# Reading a nanobody interface on a thermonuclease family protein

Target, a thermonuclease family protein from Akkermansia (possibly one domain of it): MAFAESIRGVVINVIDGDTVILLEKTPEQMRTHRIRLEGIDAPERGQDGYEGAKKYLEKLIWGETVTVRYTENDRYGRILGEIWHGKMFVNEEMVKEGWAWIYKNFWNLYT

Starting binder, a nanobody: DVQLQASGGGSVQAGGSLRLSCVASQNISNFFFMGWYRQVPGSQRERVALINEDYTYDAGSVEGRFTISRDNAKNSIYLQMNNLKPEDSAVYYCRAKSFGDYWGQGTQVTVSS

The two are predicted to dock like this:
Amino acid sequence: MAFAESIRGVVINVIDGDTVILLEKTPEQMRTHRIRLEGIDAPERGQDGYEGAKKYLEKLIWGETVTVRYTENDRYGRILGEIWHGKMFVNEEMVKEGWAWIYKNFWNLYT
Amino acid sequence: DVQLQASGGGSVQAGGSLRLSCVASQNISNFFFMGWYRQVPGSQRERVALINEDYTYDAGSVEGRFTISRDNAKNSIYLQMNNLKPEDSAVYYCRAKSFGDYWGQGTQVTVSS
């Protein structure tokens, strides 16, 4: 089992309904991270609902400080993670409001 | 190193309009985003509107009555506030976010019934 990690930072950009850019500030330096919301899928550019999903995620977290919990990066170097804004589990919220879908093997995380 | 000067607040009767301005001491293209927040005593600051070169966001609580805009030549952003309501009364703060996080001193908006 991989050791879980956590980072905290400001969401400086929302790329689409399941991808954001996070600015993490540590005592040593500042880092940007590309975060993919783990376990969900949102409409891609050109699909119905793309703008709606992006706008909804912006509503939830753009400009807000969030905590990201993760265990791995994907093959593109993105952090695959759970985004938490206070007590709100953002990945789950995207699904509950109909803007994203659960991958079948992640149903326990969202149920 | 970054100064933000907010202005344009004041007292107005419900239904009225105000336009807030925020002037930055440097080129506003240098920020990831800028925006407006508001705060009433005893509450946390509430995000009101954000803007970058491509996108804007405005809070559901303002019900489409506020419009954020920017003017790069004047290093400024603006908040046009229409059909003001007593619940819009607050101190309004300008924010600019780069690797630093910069806030203006605030401007009071008071809306009377």
């Amino acid at each position: 089992m991989a050791f879980a990690e956590s980072i905290r930072g400001v969401v400086i950009n929302v790329i689409d309904g399941d991808t954001v850019i996070l600015l993490e500030k540590t005592p040593e330096q500042m880092r940007t991270h590309r975060i993919r919301l783990e376990g969900i899928d949102a409409p891609e550019r050109g699909q119905d609902g793309y703008e709606g999903a992006k706008k909804y995620l912006e509503k939830l977290i753009w400009g807000e400080t969030v905590t990201v919990r993760y265990t791995e990066n994907d093959r593109y170097g993105r952090i695959l993670g759970e985004i938490w804004h206070g007590k709100m589990f953002v990945n789950e919220e995207m699904v509950k409001e109909g803007w994203a879908w659960i991958y079948k093997n992640f149903w326990n995380l969202y149920t | 190193d970054v100064q933000l000067q907010a202005s344009g607040g004041g007292s107005v009767q419900a239904g009225g309009s105000l336009r807030l301005s925020c002037v930055a001491s440097q080129n506003i293209s240098n920020f990831f985003f800028m925006g407006w927040y508001r705060q009433v005593p005893g509450s946390q600051r509430e995000r009101v509107a954000l803007i970058n070169e491509d996108y804007t966001y405005d809070a559901g609580s303002v019900e489409g009555r506020f419009t954020i805009s920017r003017d790069n030549a004047k290093n400024s952003i603006y908040l046009q506030m229409n059909n003001l309501k007593p619940e819009d009364s607050a101190v309004y703060y300008c924010r600019a976010k780069s690797f630093g996080d910069y806030w203006g001193q605030g401007t009071q908006v008071t809306v009377s019934s």

All structures, contacts and rankings here come from computation, not from measurement, so whether any design truly binds is unknown. Residues are numbered sequentially along each chain shown, not by an antibody scheme.

## The site

The modelled site on the target combines a helix (K54, K55, E58, K59, L60), the loop residues I61 and W62, and strand residues V10 to N13, L23, M30, G63 and E64. It offers greasy surface, exposed backbone and charges of both signs.

In the starting binder, CDR1 places F32 against the target's I12, and F33 against V10, I12, W62 and G63. From CDR2, L50, N52, Y55 and Y57 all meet W62; Y55 also touches K54, Y57 touches K59, and the backbone of T56 hydrogen-bonds to K55. From CDR3, R95 hydrogen-bonds to the backbone of G63, K97 lies along V10, and F99 reaches L23 and M30. Framework residue R47 hydrogen-bonds to the backbone of E58, K59 and W62 and forms a salt bridge with E64.

Each round below changes the incumbent, the best design so far, and compares the two by predicted binding. The starting binder is the first incumbent.

## Round 1: L50→V

The binder's L50, in CDR2, rests against the target's W62. What happens when this side chain is trimmed to a smaller greasy one?

Result: The mutation ranks worse, and the incumbent stays. V50 still meets W62. Elsewhere, the binder's Y37 gains a hydrogen bond to the backbone of G63, while T56 loses its backbone bond to K55. A likely reason is that the smaller V covers less of W62.

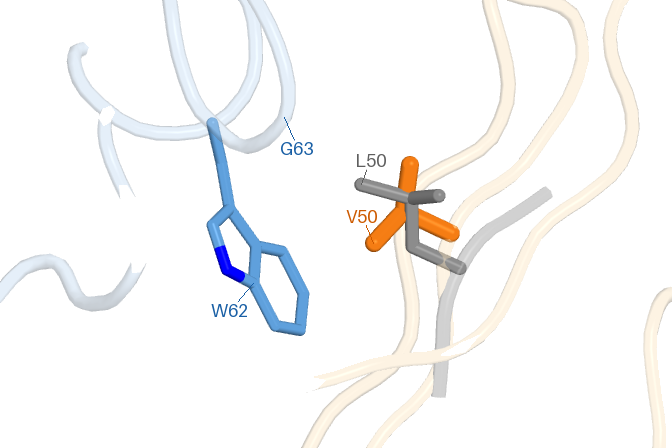
L50→V in close-up, with the old side chain gray, the new one orange and the target's W62 and G63 blue. Throughout, dashed lines are the polar contacts of just the one model drawn; the text follows the consensus of the predictions, so the two can differ.

## Round 2: L50→W

The same binder residue, L50, now becomes a large aromatic. Could a bigger surface make more of the target's W62?

Result: It ranks far worse, so L50 remains. The model finds no placement it trusts, which leaves no new contacts to read. The bulk of W may simply be too much for the space L50 occupies.

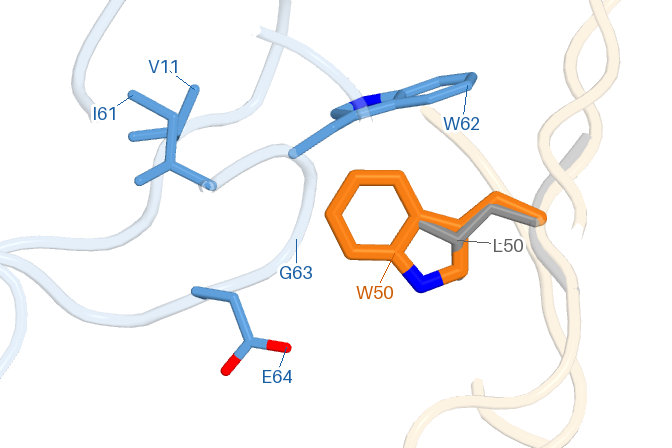
L50→W, the variant laid onto the earlier design's pose, near the target's V11, I61, W62, G63 and E64.

## Round 3: L50→K

Here L50 gives way to a long, positively charged side chain. Does a charge serve next to the target's W62, with E58 not far away?

Result: Far worse is the ranking, and the incumbent is unchanged. Again the predicted pose is too uncertain to interpret. Plausibly, a charged group is a poor replacement for a greasy one at a contact with W62.

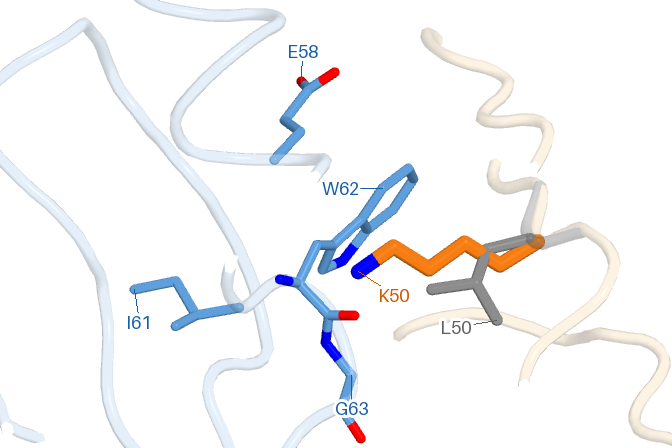
L50→K, the variant laid onto the earlier design's pose, near the target's E58, I61, W62 and G63.

## Round 4: N52→G

The binder's N52, in CDR2, sits against the target's W62. What does removing its side chain do?

Result: The variant ranks worse and is set aside. G52 keeps only a marginal contact with W62. That fits the loss of a side chain, since G has nothing to offer beyond its backbone.

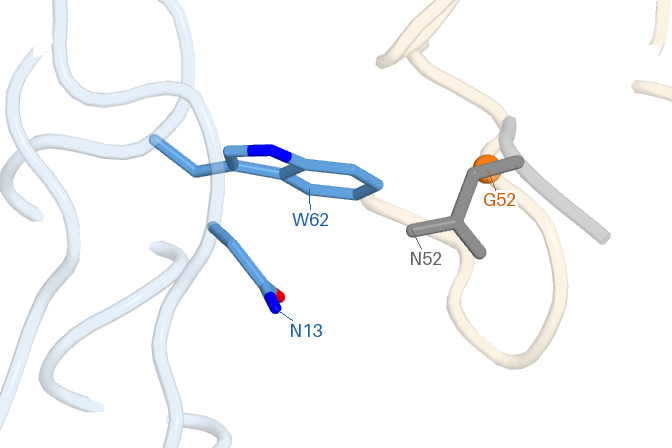
N52→G in close-up, with the target's N13 and W62.

## Round 5: R95→Y

In CDR3, the side chain of the binder's R95 hydrogen-bonds to the backbone of the target's G63. Can Y, which is also polar but aromatic and uncharged, stand in?

Result: This one ranks far worse, and R95 is kept. No reliable pose emerges. Y lacks the charge and the several hydrogen-bonding groups of R, which probably matters here.

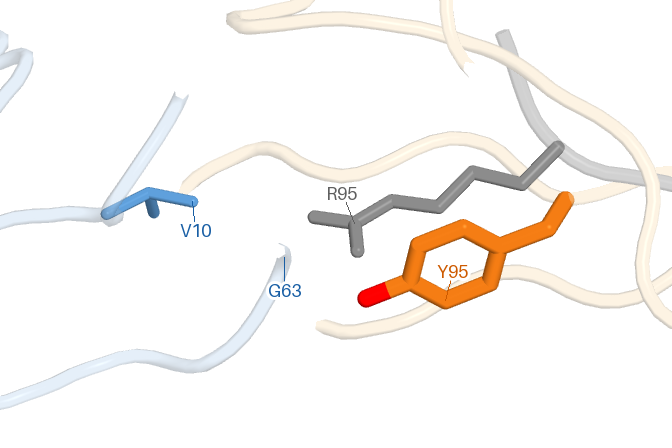
R95→Y in close-up, with the target's V10 and G63.

## Round 6: F33→L

The binder's F33, in CDR1, touches V10, I12, W62 and G63 of the target. Is a greasy side chain without a ring enough?

Result: The mutation falls far behind the incumbent, ranking far worse. The model cannot settle on a dependable pose. L keeps the greasiness but loses the flat aromatic ring, so the ring may be what the site needs.

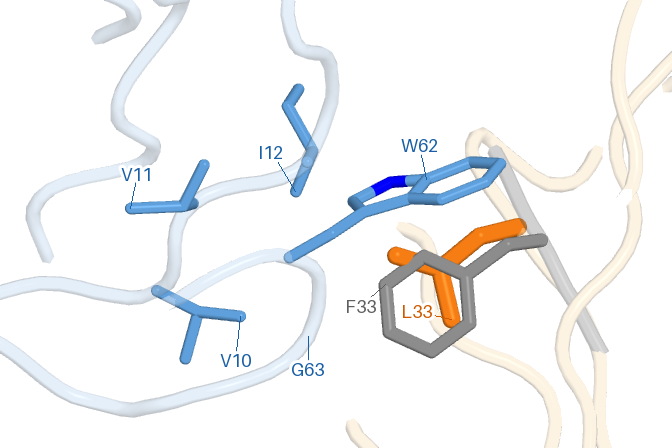
F33→L in close-up, with the target's V10, V11, I12, W62 and G63.

## Round 7: R95→T

R95 of the binder, bonded to the backbone of the target's G63, is now replaced by a short polar residue. Will a small hydroxyl do the job?

Result: No gain appears; the variant ranks far worse and the incumbent holds. T95 keeps no lasting contact with the target, and F33 loses its touch on V10. The binder's Y37 does pick up a hydrogen bond to the backbone of G63, yet the ranking still drops. T is probably too short to replace R.

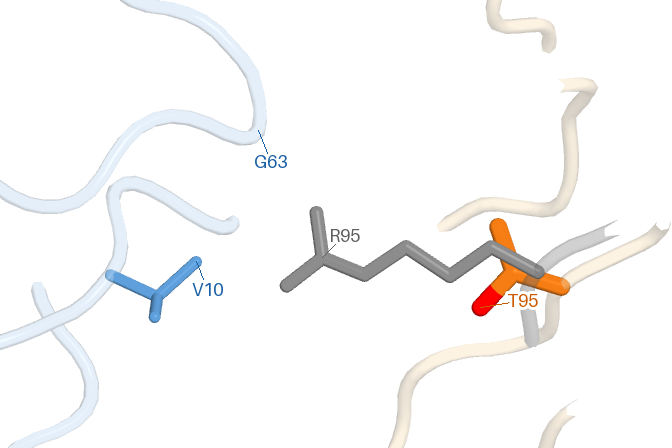
R95→T in close-up, with the target's V10 and G63.

## Round 8: F99→N

The binder's F99, in CDR3, lies against L23 and M30 of the target. What if this large greasy ring becomes a smaller polar side chain?

Result: The mutation ranks better, and N99 is carried forward in a new incumbent. N99 still touches M30 but not L23. Meanwhile the binder's Y55 gains hydrogen bonds to N13 and to the backbone of V14, plus contact with E58. Those gains may contribute, but the contacts at position 99 itself do not explain the improvement.

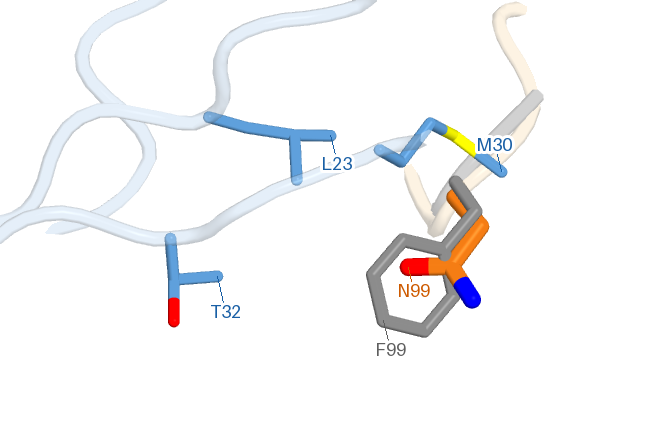
F99→N in close-up, with the target's L23, M30 and T32.

## Round 9: Y55→F

In the new incumbent, the binder's Y55 (CDR2) hydrogen-bonds to the target's N13 and to the backbone of V14, and rests on E58 and W62. How much does its hydroxyl matter, if F keeps the ring?

Result: Without the hydroxyl the design ranks worse, and Y55 stays. F55 touches K54 and W62, but the hydrogen bonds and the contact with E58 are gone. Lost polar contact may be part of the cost.

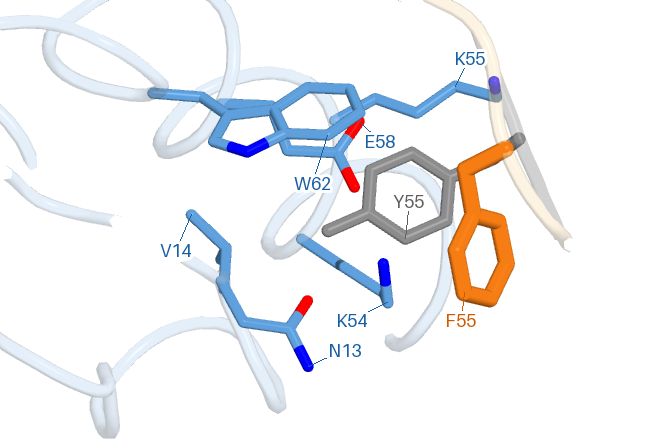
Y55→F in close-up, with the target's N13, V14, K54, K55, E58 and W62.

## Round 10: S98→D

The binder's S98, in CDR3, only grazes the target's L23. Does adding a negative charge here change anything?

Result: It ranks worse, leaving the incumbent in place. D98 grazes L23 just as S98 did, so its own contacts explain nothing. Away from the mutation, Y55 loses its hydrogen bonds to N13 and V14 and its contact with E58; why it does so is unclear.

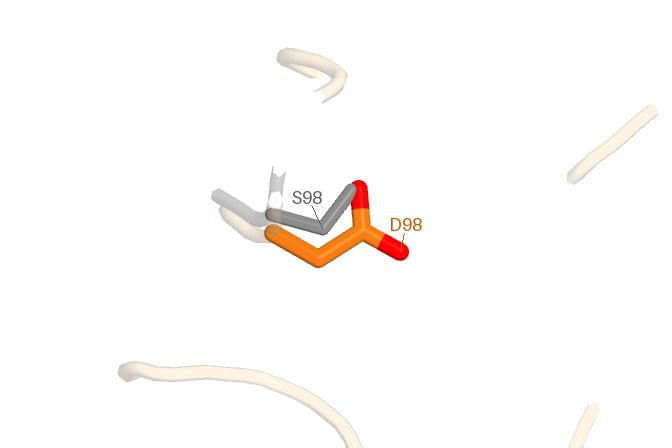
S98→D in close-up, where no target residue is close enough to be drawn.

## Round 11: L50→I

Back at the binder's L50, against the target's W62, the replacement has the same size and greasiness but a different branching. Is that a neutral exchange?

Result: I50 ranks far worse, and L50 is retained. The new side chain still meets W62, but F33 loses W62, and Y55 loses its hydrogen bonds to N13 and V14. Since size and polarity match, the side chain's shape is the likeliest culprit.

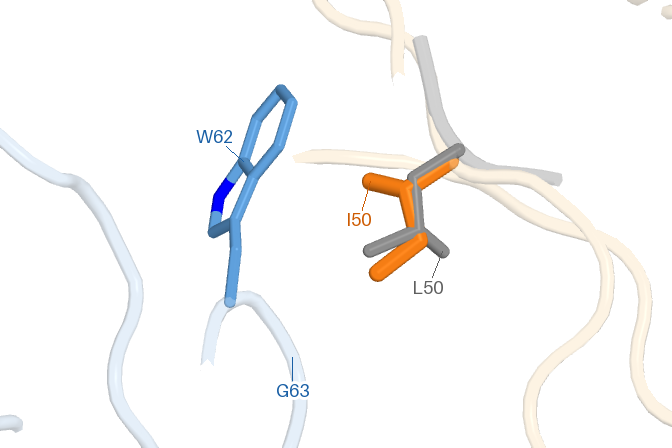
L50→I in close-up, with the target's W62 and G63.

## Round 12: F33→I

The binder's F33 still touches the target's V10, I12, W62 and G63. Can a branched greasy side chain take over?

Result: Far worse again describes the ranking, and F33 stays. The predicted pose is not dependable. Like L, I is greasy but has no aromatic ring, which agrees with the earlier inference.

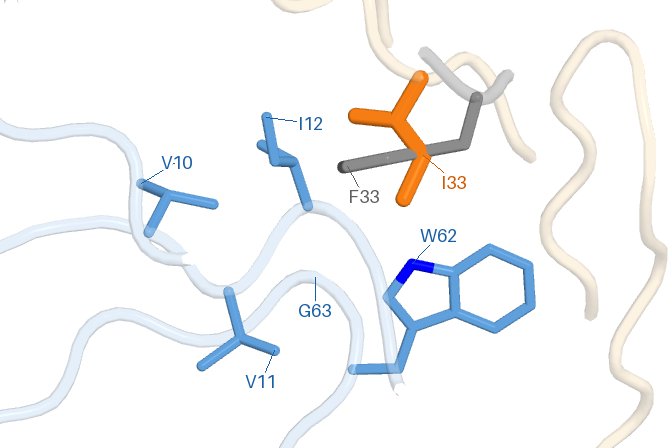
F33→I in close-up, with the target's V10, V11, I12, W62 and G63.

## Round 13: Y57→E

The binder's Y57, in CDR2, lies against E58, K59 and W62 of the target. Might a negative charge do well here, with K59 at hand?

Result: The mutation ranks far worse and is dropped. No trustworthy pose remains. E gives up the aromatic ring beside W62 and brings a negative charge near E58, which could outweigh any attraction to K59.

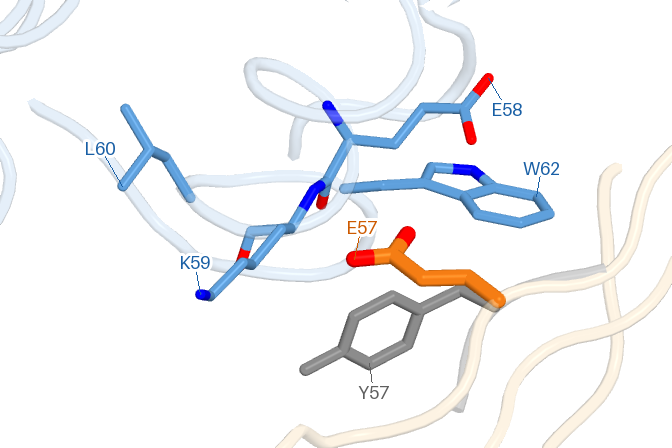
Y57→E, the variant laid onto the earlier design's pose, near the target's E58, K59, L60 and W62.

## Round 14: Y55→M

The binder's Y55 bonds to the target's N13 and the backbone of V14, and touches E58 and W62. What does a flexible, greasy, ring-free side chain do instead?

Result: The two designs rank about the same, so the incumbent is kept. M55 holds on to E58 and W62 but makes neither hydrogen bond. Losing those bonds therefore cannot, alone, account for the poorer ranking of F55; the retained contact with E58 may help M.

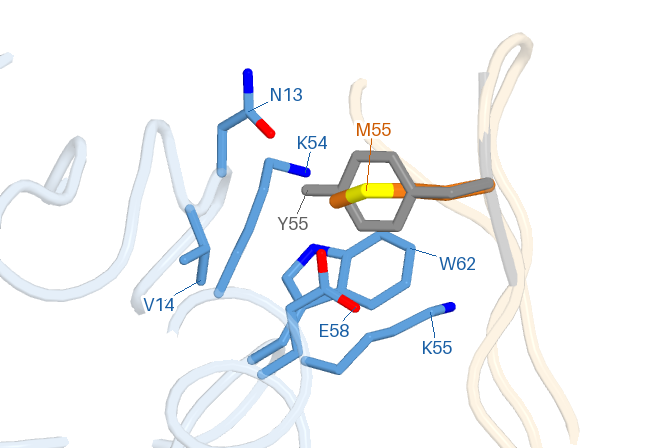
Y55→M in close-up, with the target's N13, V14, K54, K55, E58 and W62.

## Round 15: R95→V

The binder's R95 bonds to the backbone of the target's G63. Could a small greasy residue suit the spot, given that V10 is nearby?

Result: V95 ranks far worse, and R95 remains. The model offers no pose to rely on. V has neither charge nor a side chain able to hydrogen-bond, so it cannot replace what R supplies.

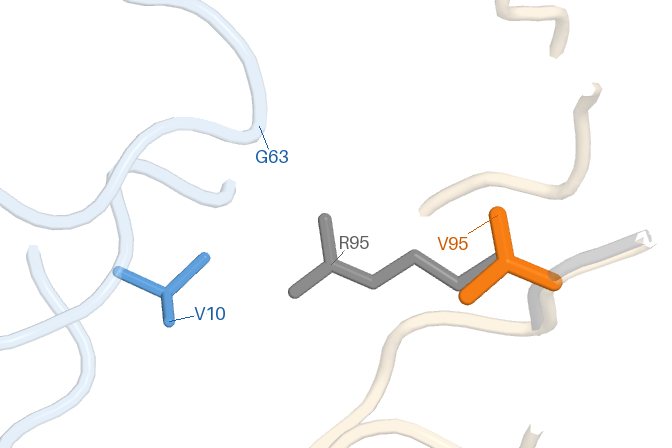
R95→V, the variant laid onto the earlier design's pose, near the target's V10 and G63.

## Round 16: I51→L

The binder's I51, in CDR2, makes only slight contact with the target's W62. Does swapping it for its isomer L matter?

Result: Surprisingly for so mild a change, it ranks far worse, and I51 stays. L51 has the same slight contact, and the binder's Y37 even gains a hydrogen bond to the backbone of G63. The contacts do not explain this drop.

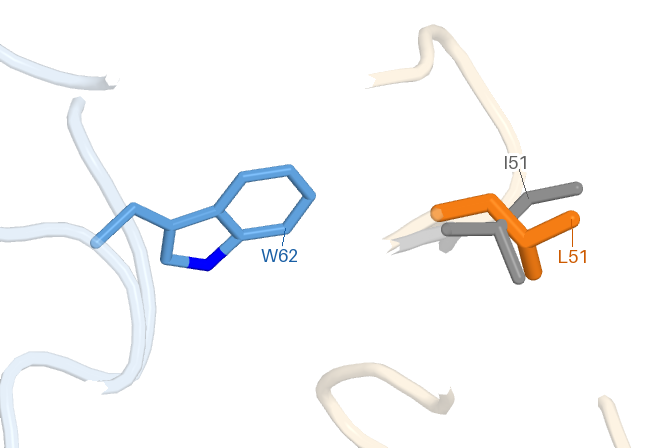
I51→L in close-up, with the target's W62.

## Round 17: F33→M

Once more the binder's F33, touching the target's V10, I12, W62 and G63, is replaced. Is a long, flexible greasy side chain a fair substitute?

Result: The variant ranks far worse, with the incumbent unchanged. Its pose cannot be trusted. M also lacks an aromatic ring, as L and I do.

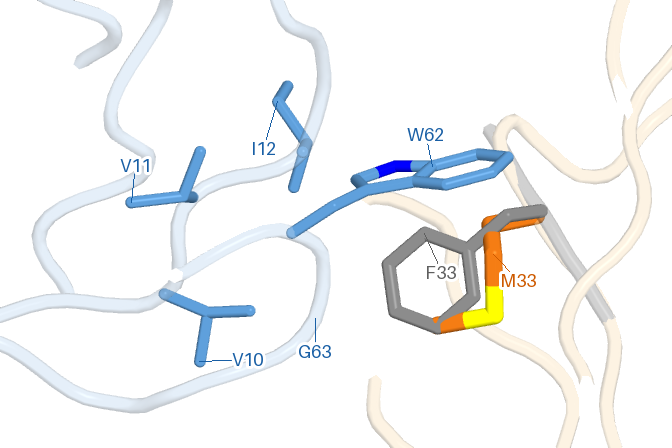
F33→M, the variant laid onto the earlier design's pose, near the target's V10, V11, I12, W62 and G63.

## Round 18: Y55→S

The binder's Y55 bonds to the target's N13 and the backbone of V14, and touches E58 and W62. What if it shrinks to a small side chain that keeps a hydroxyl?

Result: S55 ranks better and is carried forward, alongside N99. It hydrogen-bonds to K54 and E58 and still touches W62. The binder's N52 gains a hydrogen bond to N13, while F33 loses V10. A small polar group probably suits the charged pair K54 and E58.

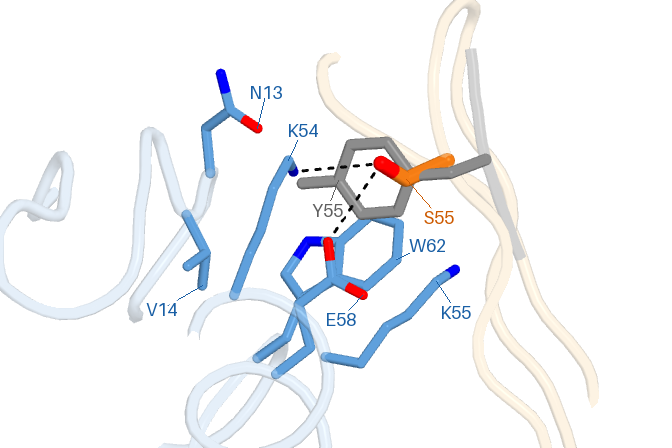
Y55→S in close-up, with the target's N13, V14, K54, K55, E58 and W62.

## Round 19: L50→F

With S55 and N99 in place, the binder's L50 still rests on the target's W62. Does an aromatic ring smaller than W fit now?

Result: This mutation ranks far worse, and the incumbent stands. F50 touches K59 and W62, but the whole pose differs, so single contacts are hard to compare. F is bulkier than L, which may be what disturbs the fit.

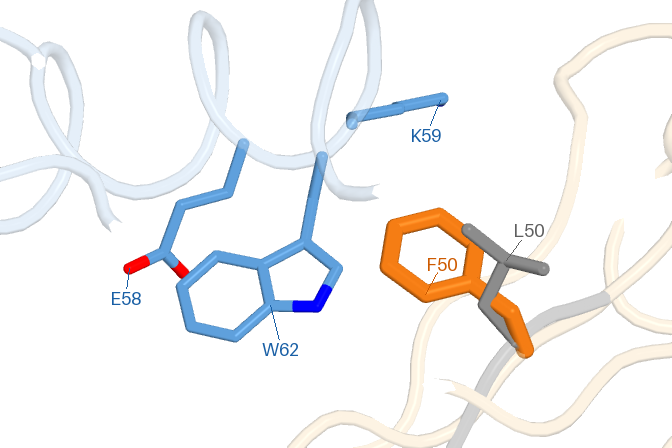
L50→F, the old binder laid onto the new pose, with the target's E58, K59 and W62.

## The overall best

The best design is the starting binder with Y55→S/F99→N, and it ranks far better than the start in predicted binding.

Final binder: DVQLQASGGGSVQAGGSLRLSCVASQNISNFFFMGWYRQVPGSQRERVALINEDSTYDAGSVEGRFTISRDNAKNSIYLQMNNLKPEDSAVYYCRAKSNGDYWGQGTQVTVSS

Its modelled interface is confident. S55 bonds to the target's K54 and E58, N52 to N13, and N99 touches M30. The anchors L50, F33, Y57, R47 and R95 remain.

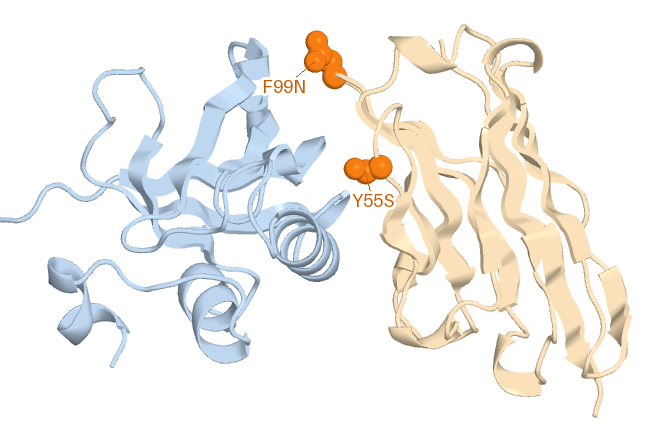
The whole final complex, target pale blue and binder pale orange, with the side chains that differ from the start as orange spheres.

## What this target wants from a binder

The predictions favor a binder built around the target's W62. Position 50 wants L: V, I, F, W and K all rank lower, although V, I and F still touch W62. Contact alone is therefore not enough; size and shape seem to count.

Position 33 favors the aromatic F over the greasy but ringless L, I and M. Other aromatics are untested. Position 95 favors R, whose side chain reaches the backbone of G63; Y, T and V all rank far worse.

Position 57 favors Y over a negatively charged E, and position 52 favors N over a bare G, though each rests on one comparison. Position 55, facing K54 and E58, accepts more variety: S ranks best, Y and M about level, and F lower. A small polar side chain is the favored choice.

At position 99, polar N outranks greasy F, for reasons the contacts leave open. Positions 51 and 98 barely meet the target, yet I51→L and S98→D both rank lower, so residues at the edge of an interface should not be assumed free to change. R47, which pairs with E64, is untested, as are F32, T56 and K97; keeping them is the cautious choice.

What to avoid, on these predictions, is bulk or charge at 50, loss of the ring at 33, loss of R at 95, and a negative charge at 57.